# Antibody recognition of a strand-and-loop surface on EXOS-1

The surface considered here is a patch of short strands and adjoining loops on the exosome complex component CSL4 homolog (exos-1) of Caenorhabditis elegans. It mixes hydrophobic side chains with basic and acidic ones, and the binder is an antibody Fv. None of these antibodies has been made or assayed, so all structures and binding effects are predictions.

Target sequence: MLAETLVAPGDKVLDAIGEYRMGKGLYEANRRIFASVAGFVNVYGFRDKSDNLVQVIEVRRSEDQLDNELLPFHGAIVTAKVMAVGLRFAKCDIISIGDKVYKKRFSALLPKKKLRPLEPELSEPFKNFVRPNDYILAKVCEDAEIKDKFVLSIAEDELGVVLCRGRFGEPMQKVDWNTVVSTRTGKTEPRKMAKVPQKCTLPTQSVA

Starting design: VH: EVQLVQSGAEVKKPGESLKISCKASGYSFTSYWIGWVRQMPGKGLEWMGIIYPGDSDTNYAGKFKDQVTISADKSISTAYLQWSSLKASDTAMYYCARFYDLSYGYFDLWGQGTLVTVSS VL: DIQMTQSPSSLSASVGDRVTITCRASQSISSYLNWYQQKPGKAPKLLIYAASSLQSGVPSRFSGSGSGTDFTFTISSLQPEDIATYYCQQSYSTPYTFGQGTKVEIK

Predicted complex (target, then binder):
Amino acid sequence: MLAETLVAPGDKVLDAIGEYRMGKGLYEANRRIFASVAGFVNVYGFRDKSDNLVQVIEVRRSEDQLDNELLPFHGAIVTAKVMAVGLRFAKCDIISIGDKVYKKRFSALLPKKKLRPLEPELSEPFKNFVRPNDYILAKVCEDAEIKDKFVLSIAEDELGVVLCRGRFGEPMQKVDWNTVVSTRTGKTEPRKMAKVPQKCTLPTQSVA
Amino acid sequence: EVQLVQSGAEVKKPGESLKISCKASGYSFTSYWIGWVRQMPGKGLEWMGIIYPGDSDTNYAGKFKDQVTISADKSISTAYLQWSSLKASDTAMYYCARFYDLSYGYFDLWGQGTLVTVSS
Amino acid sequence: DIQMTQSPSSLSASVGDRVTITCRASQSISSYLNWYQQKPGKAPKLLIYAASSLQSGVPSRFSGSGSGTDFTFTISSLQPEDIATYYCQQSYSTPYTFGQGTKVEIK
Repeated sequence: MLAETLVAPGDKVLDAIGEYRMGKGLYEANRRIFASVAGFVNVYGFRDKSDNLVQVIEVRRSEDQLDNELLPFHGAIVTAKVMAVGLRFAKCDIISIGDKVYKKRFSALLPKKKLRPLEPELSEPFKNFVRPNDYILAKVCEDAEIKDKFVLSIAEDELGVVLCRGRFGEPMQKVDWNTVVSTRTGKTEPRKMAKVPQKCTLPTQSVA
Repeated sequence: EVQLVQSGAEVKKPGESLKISCKASGYSFTSYWIGWVRQMPGKGLEWMGIIYPGDSDTNYAGKFKDQVTISADKSISTAYLQWSSLKASDTAMYYCARFYDLSYGYFDLWGQGTLVTVSS
Repeated sequence: DIQMTQSPSSLSASVGDRVTITCRASQSISSYLNWYQQKPGKAPKLLIYAASSLQSGVPSRFSGSGSGTDFTFTISSLQPEDIATYYCQQSYSTPYTFGQGTKVEIK
């Protein structure tokens, strides 16, 4: 998981595609995923024709990240970076809407009450859900008490952490939707991972 | 109607204890942080610390940690700043202010200030 | 702790002048920067939050800009009632430190 990592053509990005859909700037060889262009690794959410939110991984060139100034809007699925985790909310920067990466970052709040759908007063520490430098898929929402800032939610199961790094900058691997493990130390950390929708698994048909 | 009203000016001697108050009205006291800000005579503003009255969670600036106690009584919507043993260097104006943390974070409502004078 | 350095420490200007005050953070604070006005003998008053957002009821001659480490506060046309000390404050991480203040006077 190598968000914002500068890669060159031929660099390995992933040991396996996992639950991601492969986007632009990547190719597969021997079940491993490599950069086909120089650029930065990004993950974004895409709604397919069946309205499933899929996670797309890509490599973007820095000059290709310049887009229009479309503001984040209510209901939009955004990729955001967690900048700081406070007591009642996390401070985030919105990086992209879908495949459109913003030139300017927009500040947003992720309130503790928006971490899970059921509990307005969570007893668990904020750090069990997200941490600084995590990348999350989130929904932009409105809040009656927060009027001067974008508000994010990861309460839905398909929203949450999509990329994160450990204490040594190493990529973390998903163990399950509540846990990641360091590729360097083997130690686990709690996270609220974005859950991939269950796909209808159709067998590959070999019909003569 | 939304206001913070602080207790009156105090004149004390070094070594005495003191507890000054900040009473909130017109809003949900337990839903916002209350901070304390010191202003020494002729000087600027200094962030001392902050309390969330809903659960009494506190955070102090390092220079004030263990020098003062910040507390709240949610039954009477009142926050407190307390010294166990005043020093002459504690002579200052003390403000309480509501911290609006559901955005970028800022002090949007201020008390009128409490002047504390500590002299021998 | 994040240090906030204001410049200048004081200034004197005529009614109608454009006044500019700067604030520098010792590390990036994104847009988590507030500006307060304190008139003599009064409590501080919030003017600008989030670097550039004007608080409700604040005259439009006040504005702010910047992000990261360098921020600017501007009074487009100084009025007699603007005699005050102005403070920046970061709200990025605790302790939420203030700048040392800039005293604005009328010539």

Numbering is sequential along each chain and follows no antibody scheme. Binder residues are marked VH or VL, and unmarked residues belong to the target. Each mutant is built on and compared with the reference, meaning the best design so far. The first reference is the starting design, which cannot be placed on the target with confidence.

## CDR-H3 and the VL loops

Mutant 1 combines VH L102D in CDR-H3 with VL S93E in CDR-L3, and predicted binding remains as poor as before. Replacing a hydrophobic leucine and a small serine with acids yields no dependable binding mode, so there are no contacts to interpret. Neither mutation is kept.

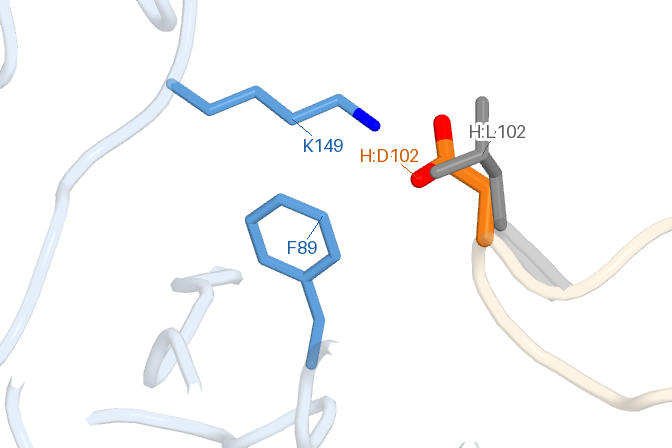
VH L102D near target Phe89 and Lys149, with the old binder laid onto the new pose, the old side chain gray, the new one orange and target residues blue. The close-ups each come from a single predicted structure, whose polar contacts are dashed; the description keeps to bonds found in a majority of the models.

Mutant 2, with VH S103D and VL Y32W, is likewise predicted to leave binding unchanged. An acid in CDR-H3 and a larger ring in CDR-L1 still leave the antibody's placement uncertain, and the starting design remains the reference.

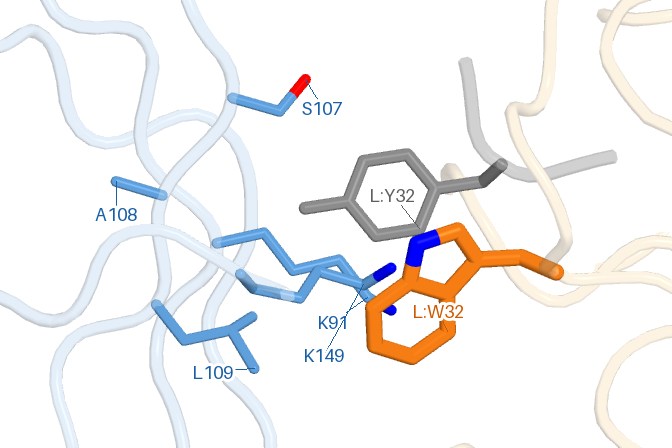
VL Y32W with target Lys91, Ser107, Ala108, Leu109 and Lys149.

Mutant 3 joins VH L102D to VH S103D, a pairing predicted to strengthen binding greatly. The antibody now takes a defined position, in which VH Asp103 grazes Lys149 and VH Asp102 has no consistent partner. Adjacent carboxylates may suit the basic side chains of this patch, but such sparse contacts do not explain the size of the gain. Neither mutation helped in its earlier pairing, and both pass into the new reference.

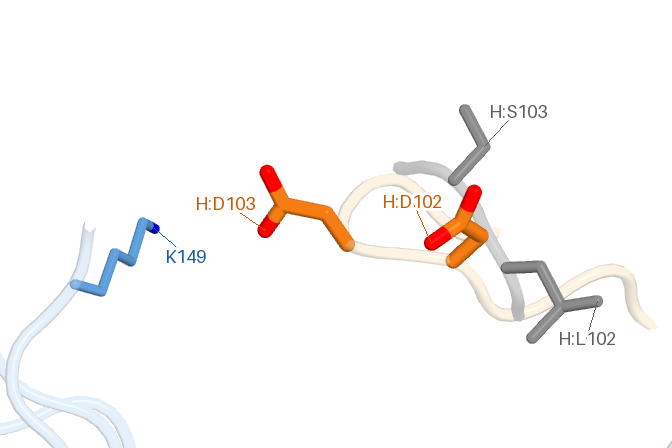
VH S103D and VH L102D with target Lys149, the old binder superposed on the new pose.

In mutant 4, the reversion VH D103S and the CDR-L2 mutation VL A50D are predicted to weaken binding. VH Ser103 rests against Phe89 and Ile146 instead of brushing Lys149. VL Asp50, replacing an alanine that lacked a partner, forms a salt bridge to Lys149 but also lies near the like-charged Asp148. The antibody shifts, and the VL Ser91 backbone gains a hydrogen bond to Lys91, while VL Ser93 leaves Ala84 and both VL Ser93 and VL Thr94 lose hydrogen bonds to the Val85 backbone. Repulsion and these losses may outweigh the new contacts, and the pair is dropped.

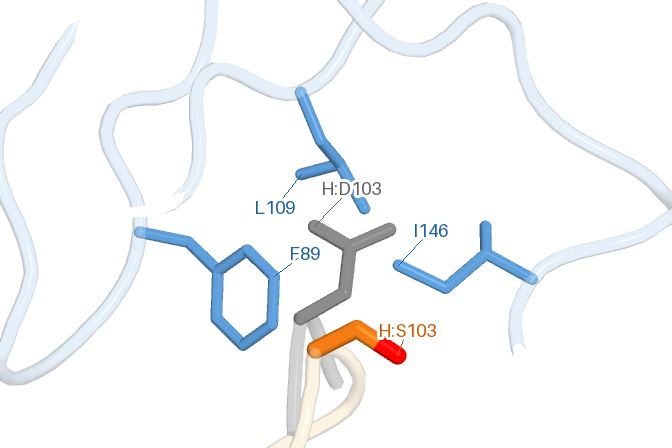
VH D103S with target Phe89, Leu109 and Ile146, the old binder superposed on the new pose.

## The VH loops and the VL periphery

Mutant 5 carries VH D57E and VH D103Y and is predicted to impair binding severely. In the reference, VH Asp57 of CDR-H2 forms a salt bridge with Lys112, and VH Asp103 just reaches Lys149. With a longer acid and a bulky ring in their places, the complex is no longer well defined. The two effects cannot be separated, and the reference stands.

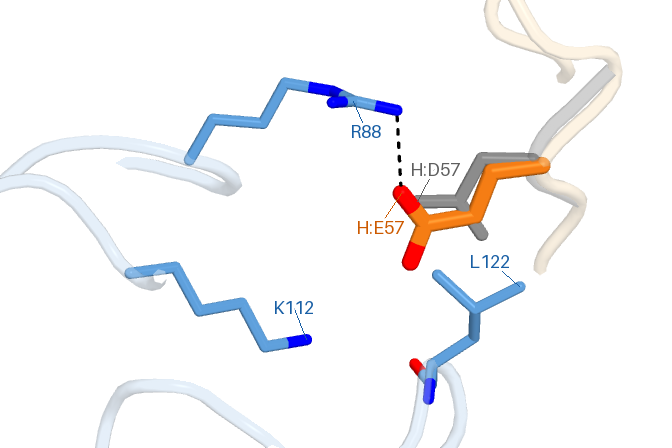
VH D57E with target Arg88, Lys112 and Leu122, the old binder superposed on the new pose.

The single mutation of mutant 6, VL Q55E, is predicted to weaken binding and is discarded. Neither the amide nor the acid at this CDR-L2 position keeps contact with the target, so the added charge presumably acts indirectly. VL Tyr92 loses its packing against Lys91, and VL Ser93 lets go of Ala84 and the Val85 backbone. VH Asp103 settles against Leu109 and Lys149, but VH Asp55 comes close to another acid, Glu121.

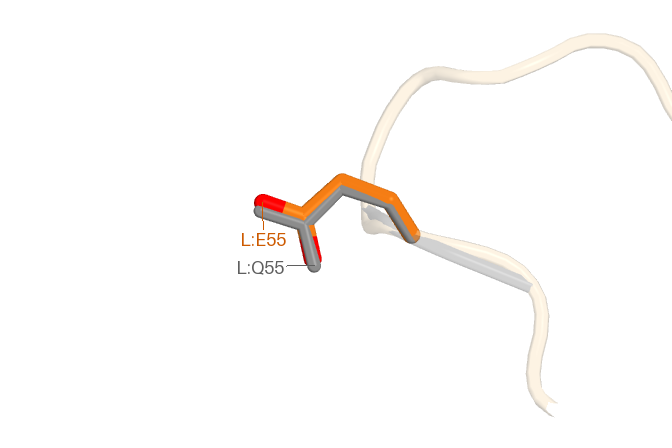
VL Q55E, the old binder superposed on the new pose, with no target residue near enough to draw.

Mutant 7 introduces VH G35N, VH N59E and VH D103S, which together are predicted to weaken binding sharply. Beforehand, VH Gly35 has no stable target contact, VH Asn59 lies against Leu87 and VH Asp103 skims Lys149. Afterward, no reliable arrangement remains. A charge beside the hydrophobic Leu87 could be costly, although any of the three mutations may contribute, and none is retained.

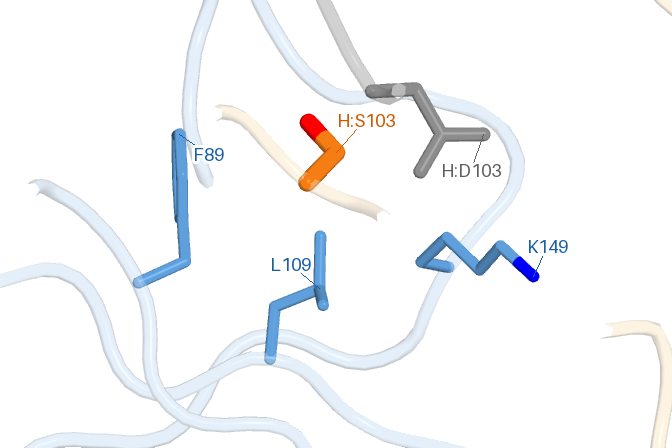
VH D103S with target Phe89, Leu109 and Lys149.

## CDR-H3, CDR-L3 and the target segment from Leu87 to Asp93

Mutant 8 brings together VH D101E, VH D103Y, VH G105N and VL S28D, and is predicted to improve binding greatly. Where VH Asp101 only brushed Leu87 and Arg88, VH Glu101 hydrogen-bonds to their backbone and packs against both of them and Phe89. VH Tyr103 exchanges the aspartate's marginal contact with Lys149 for packing against Lys91 and Ser107 and a hydrogen bond to Asp93. VH Asn105 adds a hydrogen bond to Lys91 that glycine lacked, while VL position 28 stays out of steady contact.

The antibody also repositions. VH Asp102 gains a backbone hydrogen bond to Lys91 and a salt bridge to Lys149, and VL Tyr32 meets Ala84, whereas VH Asp57 releases Lys112 and VL Tyr92 releases Lys91. The greater reach of the CDR-H3 side chains plausibly underlies the gain, but no mutation is isolated, and mutant 5 shows that VH Tyr103 does not guarantee it. All four enter the reference.

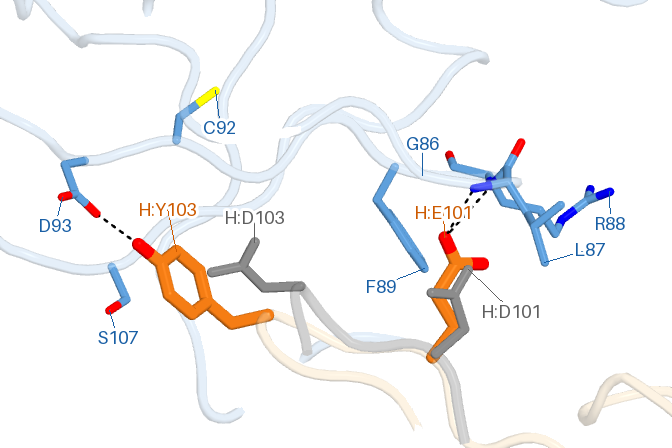
VH D103Y and VH D101E with target Leu87, Arg88, Phe89, Asp93 and Ser107, the old binder superposed on the new pose.

For mutant 9, the combination of VH D55W, VH E101I, VH N105K and VL Y96N is predicted to impair binding heavily. The antibody no longer has a trustworthy position, and all four mutations are set aside. Each alters an existing contact: VH Asp55 pairs with Arg88, VH Glu101 bonds to the target backbone, VH Asn105 bonds to Lys91 and VL Tyr96 covers Leu87. Isoleucine has no side-chain hydrogen-bond acceptor, and lysine could repel Lys91, but the individual costs are unknown.

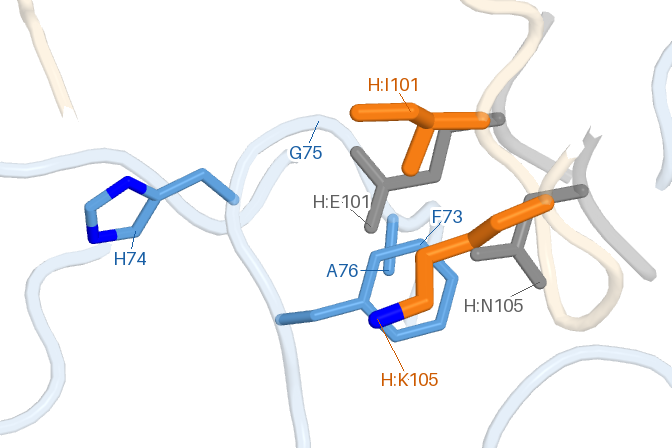
VH E101I and VH N105K with target Phe73, His74, Gly75 and Ala76, the old binder superposed on the new pose.

Mutant 10, comprising VH D102N, VH L109Y, VL S91E and VL S93E, is predicted to strengthen binding and becomes the reference. VH Asn102 keeps the backbone hydrogen bond to Lys91. It gives up the aspartate's packing and salt bridge with Lys149, but also removes a negative charge from beside Asp148. The other three positions make no lasting target contact before or after. Nearby, VH Glu101 gains a hydrogen bond to the Phe89 backbone and VH Tyr103 reaches Lys149. Relief of repulsion is a reasonable explanation, though it is not tested alone.

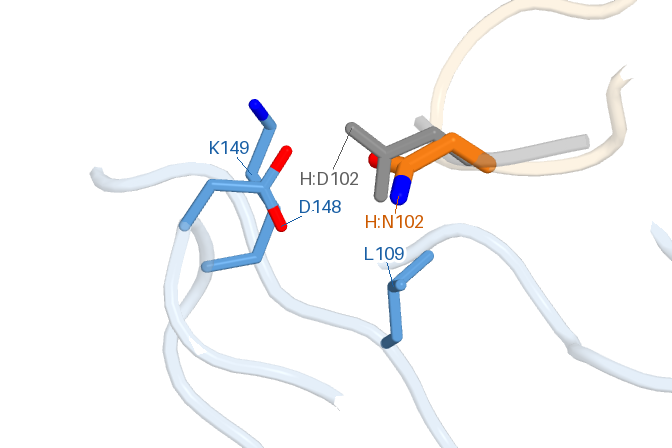
VH D102N with target Leu109, Asp148 and Lys149.

Mutant 11 removes one hydroxyl through VL Y96F, which is predicted to impair binding. Both rings lie against Leu87, so the contacts do not account for the difference. The tyrosine stays.

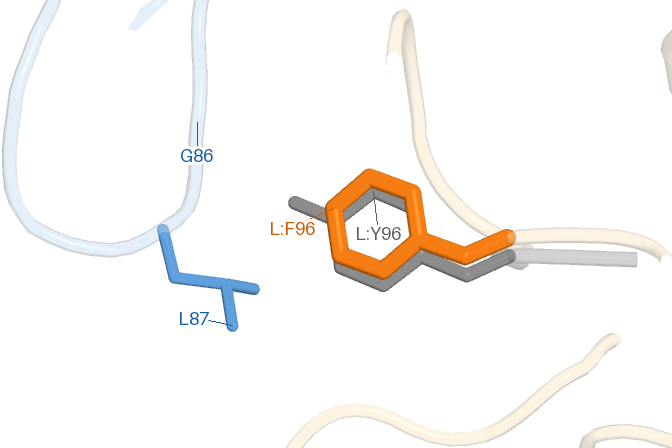
VL Y96F with target Gly86 and Leu87.

Together, VH N105S and VL S52D in mutant 12 are predicted to improve binding. VH Ser105 preserves the asparagine's hydrogen bond to Lys91, and VL position 52 has no regular partner in either form. Lys91 gains a salt bridge with VL Glu91, and its hydrogen bond to the binder backbone moves from VH Asn102 to VH Tyr103. The smaller serine may leave room for this arrangement, although a longer-range effect of VL Asp52 is possible. Both mutations are carried forward.

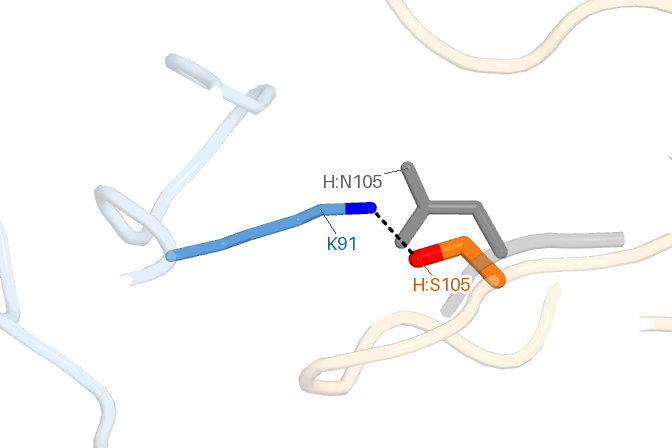
VH N105S with target Lys91.

Mutant 13 contains only VH Y103H and is predicted to weaken binding drastically. Histidine keeps the backbone hydrogen bond to Lys91 and the packing against Lys91 and Ser107, but it touches target Leu109 in place of Lys149 and makes no hydrogen bond to Asp93. VH Asn59 and VL Thr94 also lose contact with Leu87. Tyrosine, which is retained, probably suits this site because its longer side chain can pack while delivering a hydroxyl to Asp93.

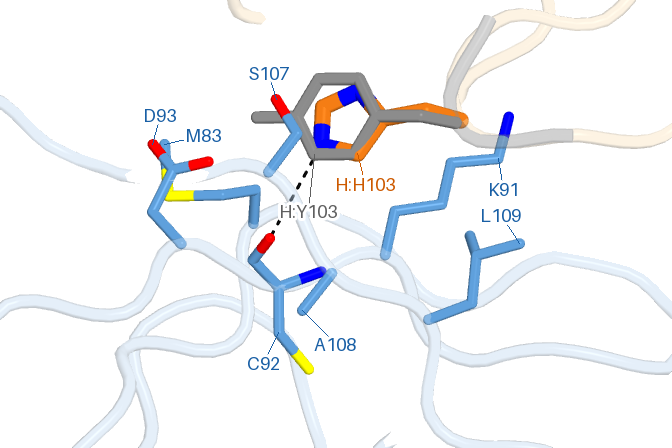
VH Y103H with target Met83, Lys91, Asp93, Ser107 and Leu109.

## CDR-H2 and target Arg88

Mutant 14 combines VH D55E, VH D57E and VL S53Y, and predicted binding is about the same. In the reference, both aspartates form salt bridges with Arg88 and lean on Leu122. VH Glu55 instead sits near the like-charged Glu119, and VH Glu57 makes only glancing contact with Leu87, Arg88, Lys112 and Leu122. VL position 53 remains unengaged. A new hydrogen bond from VH Tyr52 to Arg88 may partly offset the lost salt bridges. The mutations are not adopted.

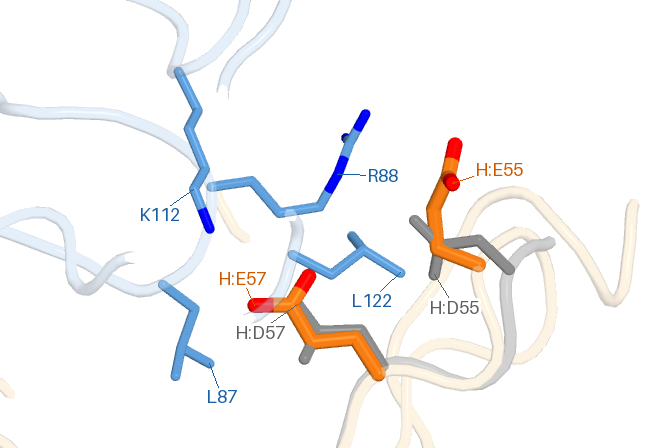
VH D57E and VH D55E with target Leu87, Arg88, Lys112 and Leu122.

## The interface as a whole

The best design is mutant 12, which has a confidently modelled interface and is predicted to bind far better than the starting design. Relative to that start, it carries D101E, L102N, S103Y, G105S and L109Y in VH, and S28D, S52D, S91E and S93E in VL.

Final design: VH: EVQLVQSGAEVKKPGESLKISCKASGYSFTSYWIGWVRQMPGKGLEWMGIIYPGDSDTNYAGKFKDQVTISADKSISTAYLQWSSLKASDTAMYYCARFYENYYSYFDYWGQGTLVTVSS VL: DIQMTQSPSSLSASVGDRVTITCRASQDISSYLNWYQQKPGKAPKLLIYAADSLQSGVPSRFSGSGSGTDFTFTISSLQPEDIATYYCQQEYETPYTFGQGTKVEIK

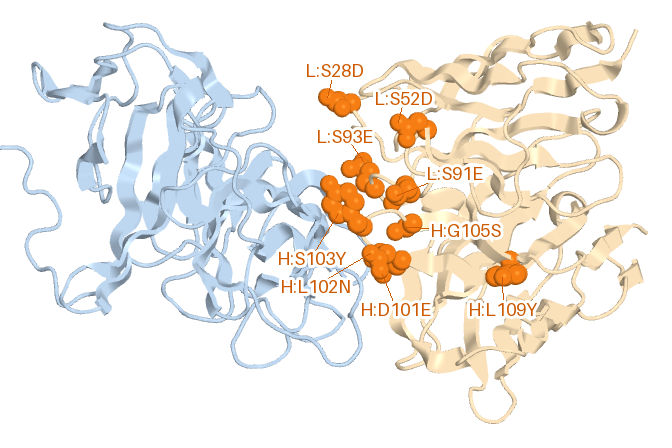
The whole final complex, with the target pale blue, the binder pale orange and side chains that differ from the start as orange spheres.

The predictions favor a binder that surrounds Leu87 with a largely aromatic pocket, here VH Trp33, Ile50, Asn59 and Phe99 together with VL Thr94 and Tyr96. Beside it, VH Trp33 and VH Tyr52 flank Arg88, and VH Asp55 and VH Asp57 complement its charge, although those salt bridges appear replaceable. VL Tyr32 and VL Tyr92 extend the aromatic cover over Ala84 and its neighbors.

In CDR-H3, the favored combination is a glutamate at VH 101 that reaches the target backbone, a neutral amide at VH 102 that hydrogen-bonds to Asp148, and a tyrosine at VH 103 that spans Lys91 and Asp93. A small polar residue at VH 105 and an acid at VL 91 complete the setting for Lys91. The clearest things to avoid, each tested alone, are histidine at VH 103, phenylalanine at VL 96 and glutamate at VL 55. More tentatively, the predictions disfavor added acids beside Leu87 or Asp148 and a positive charge facing Lys91.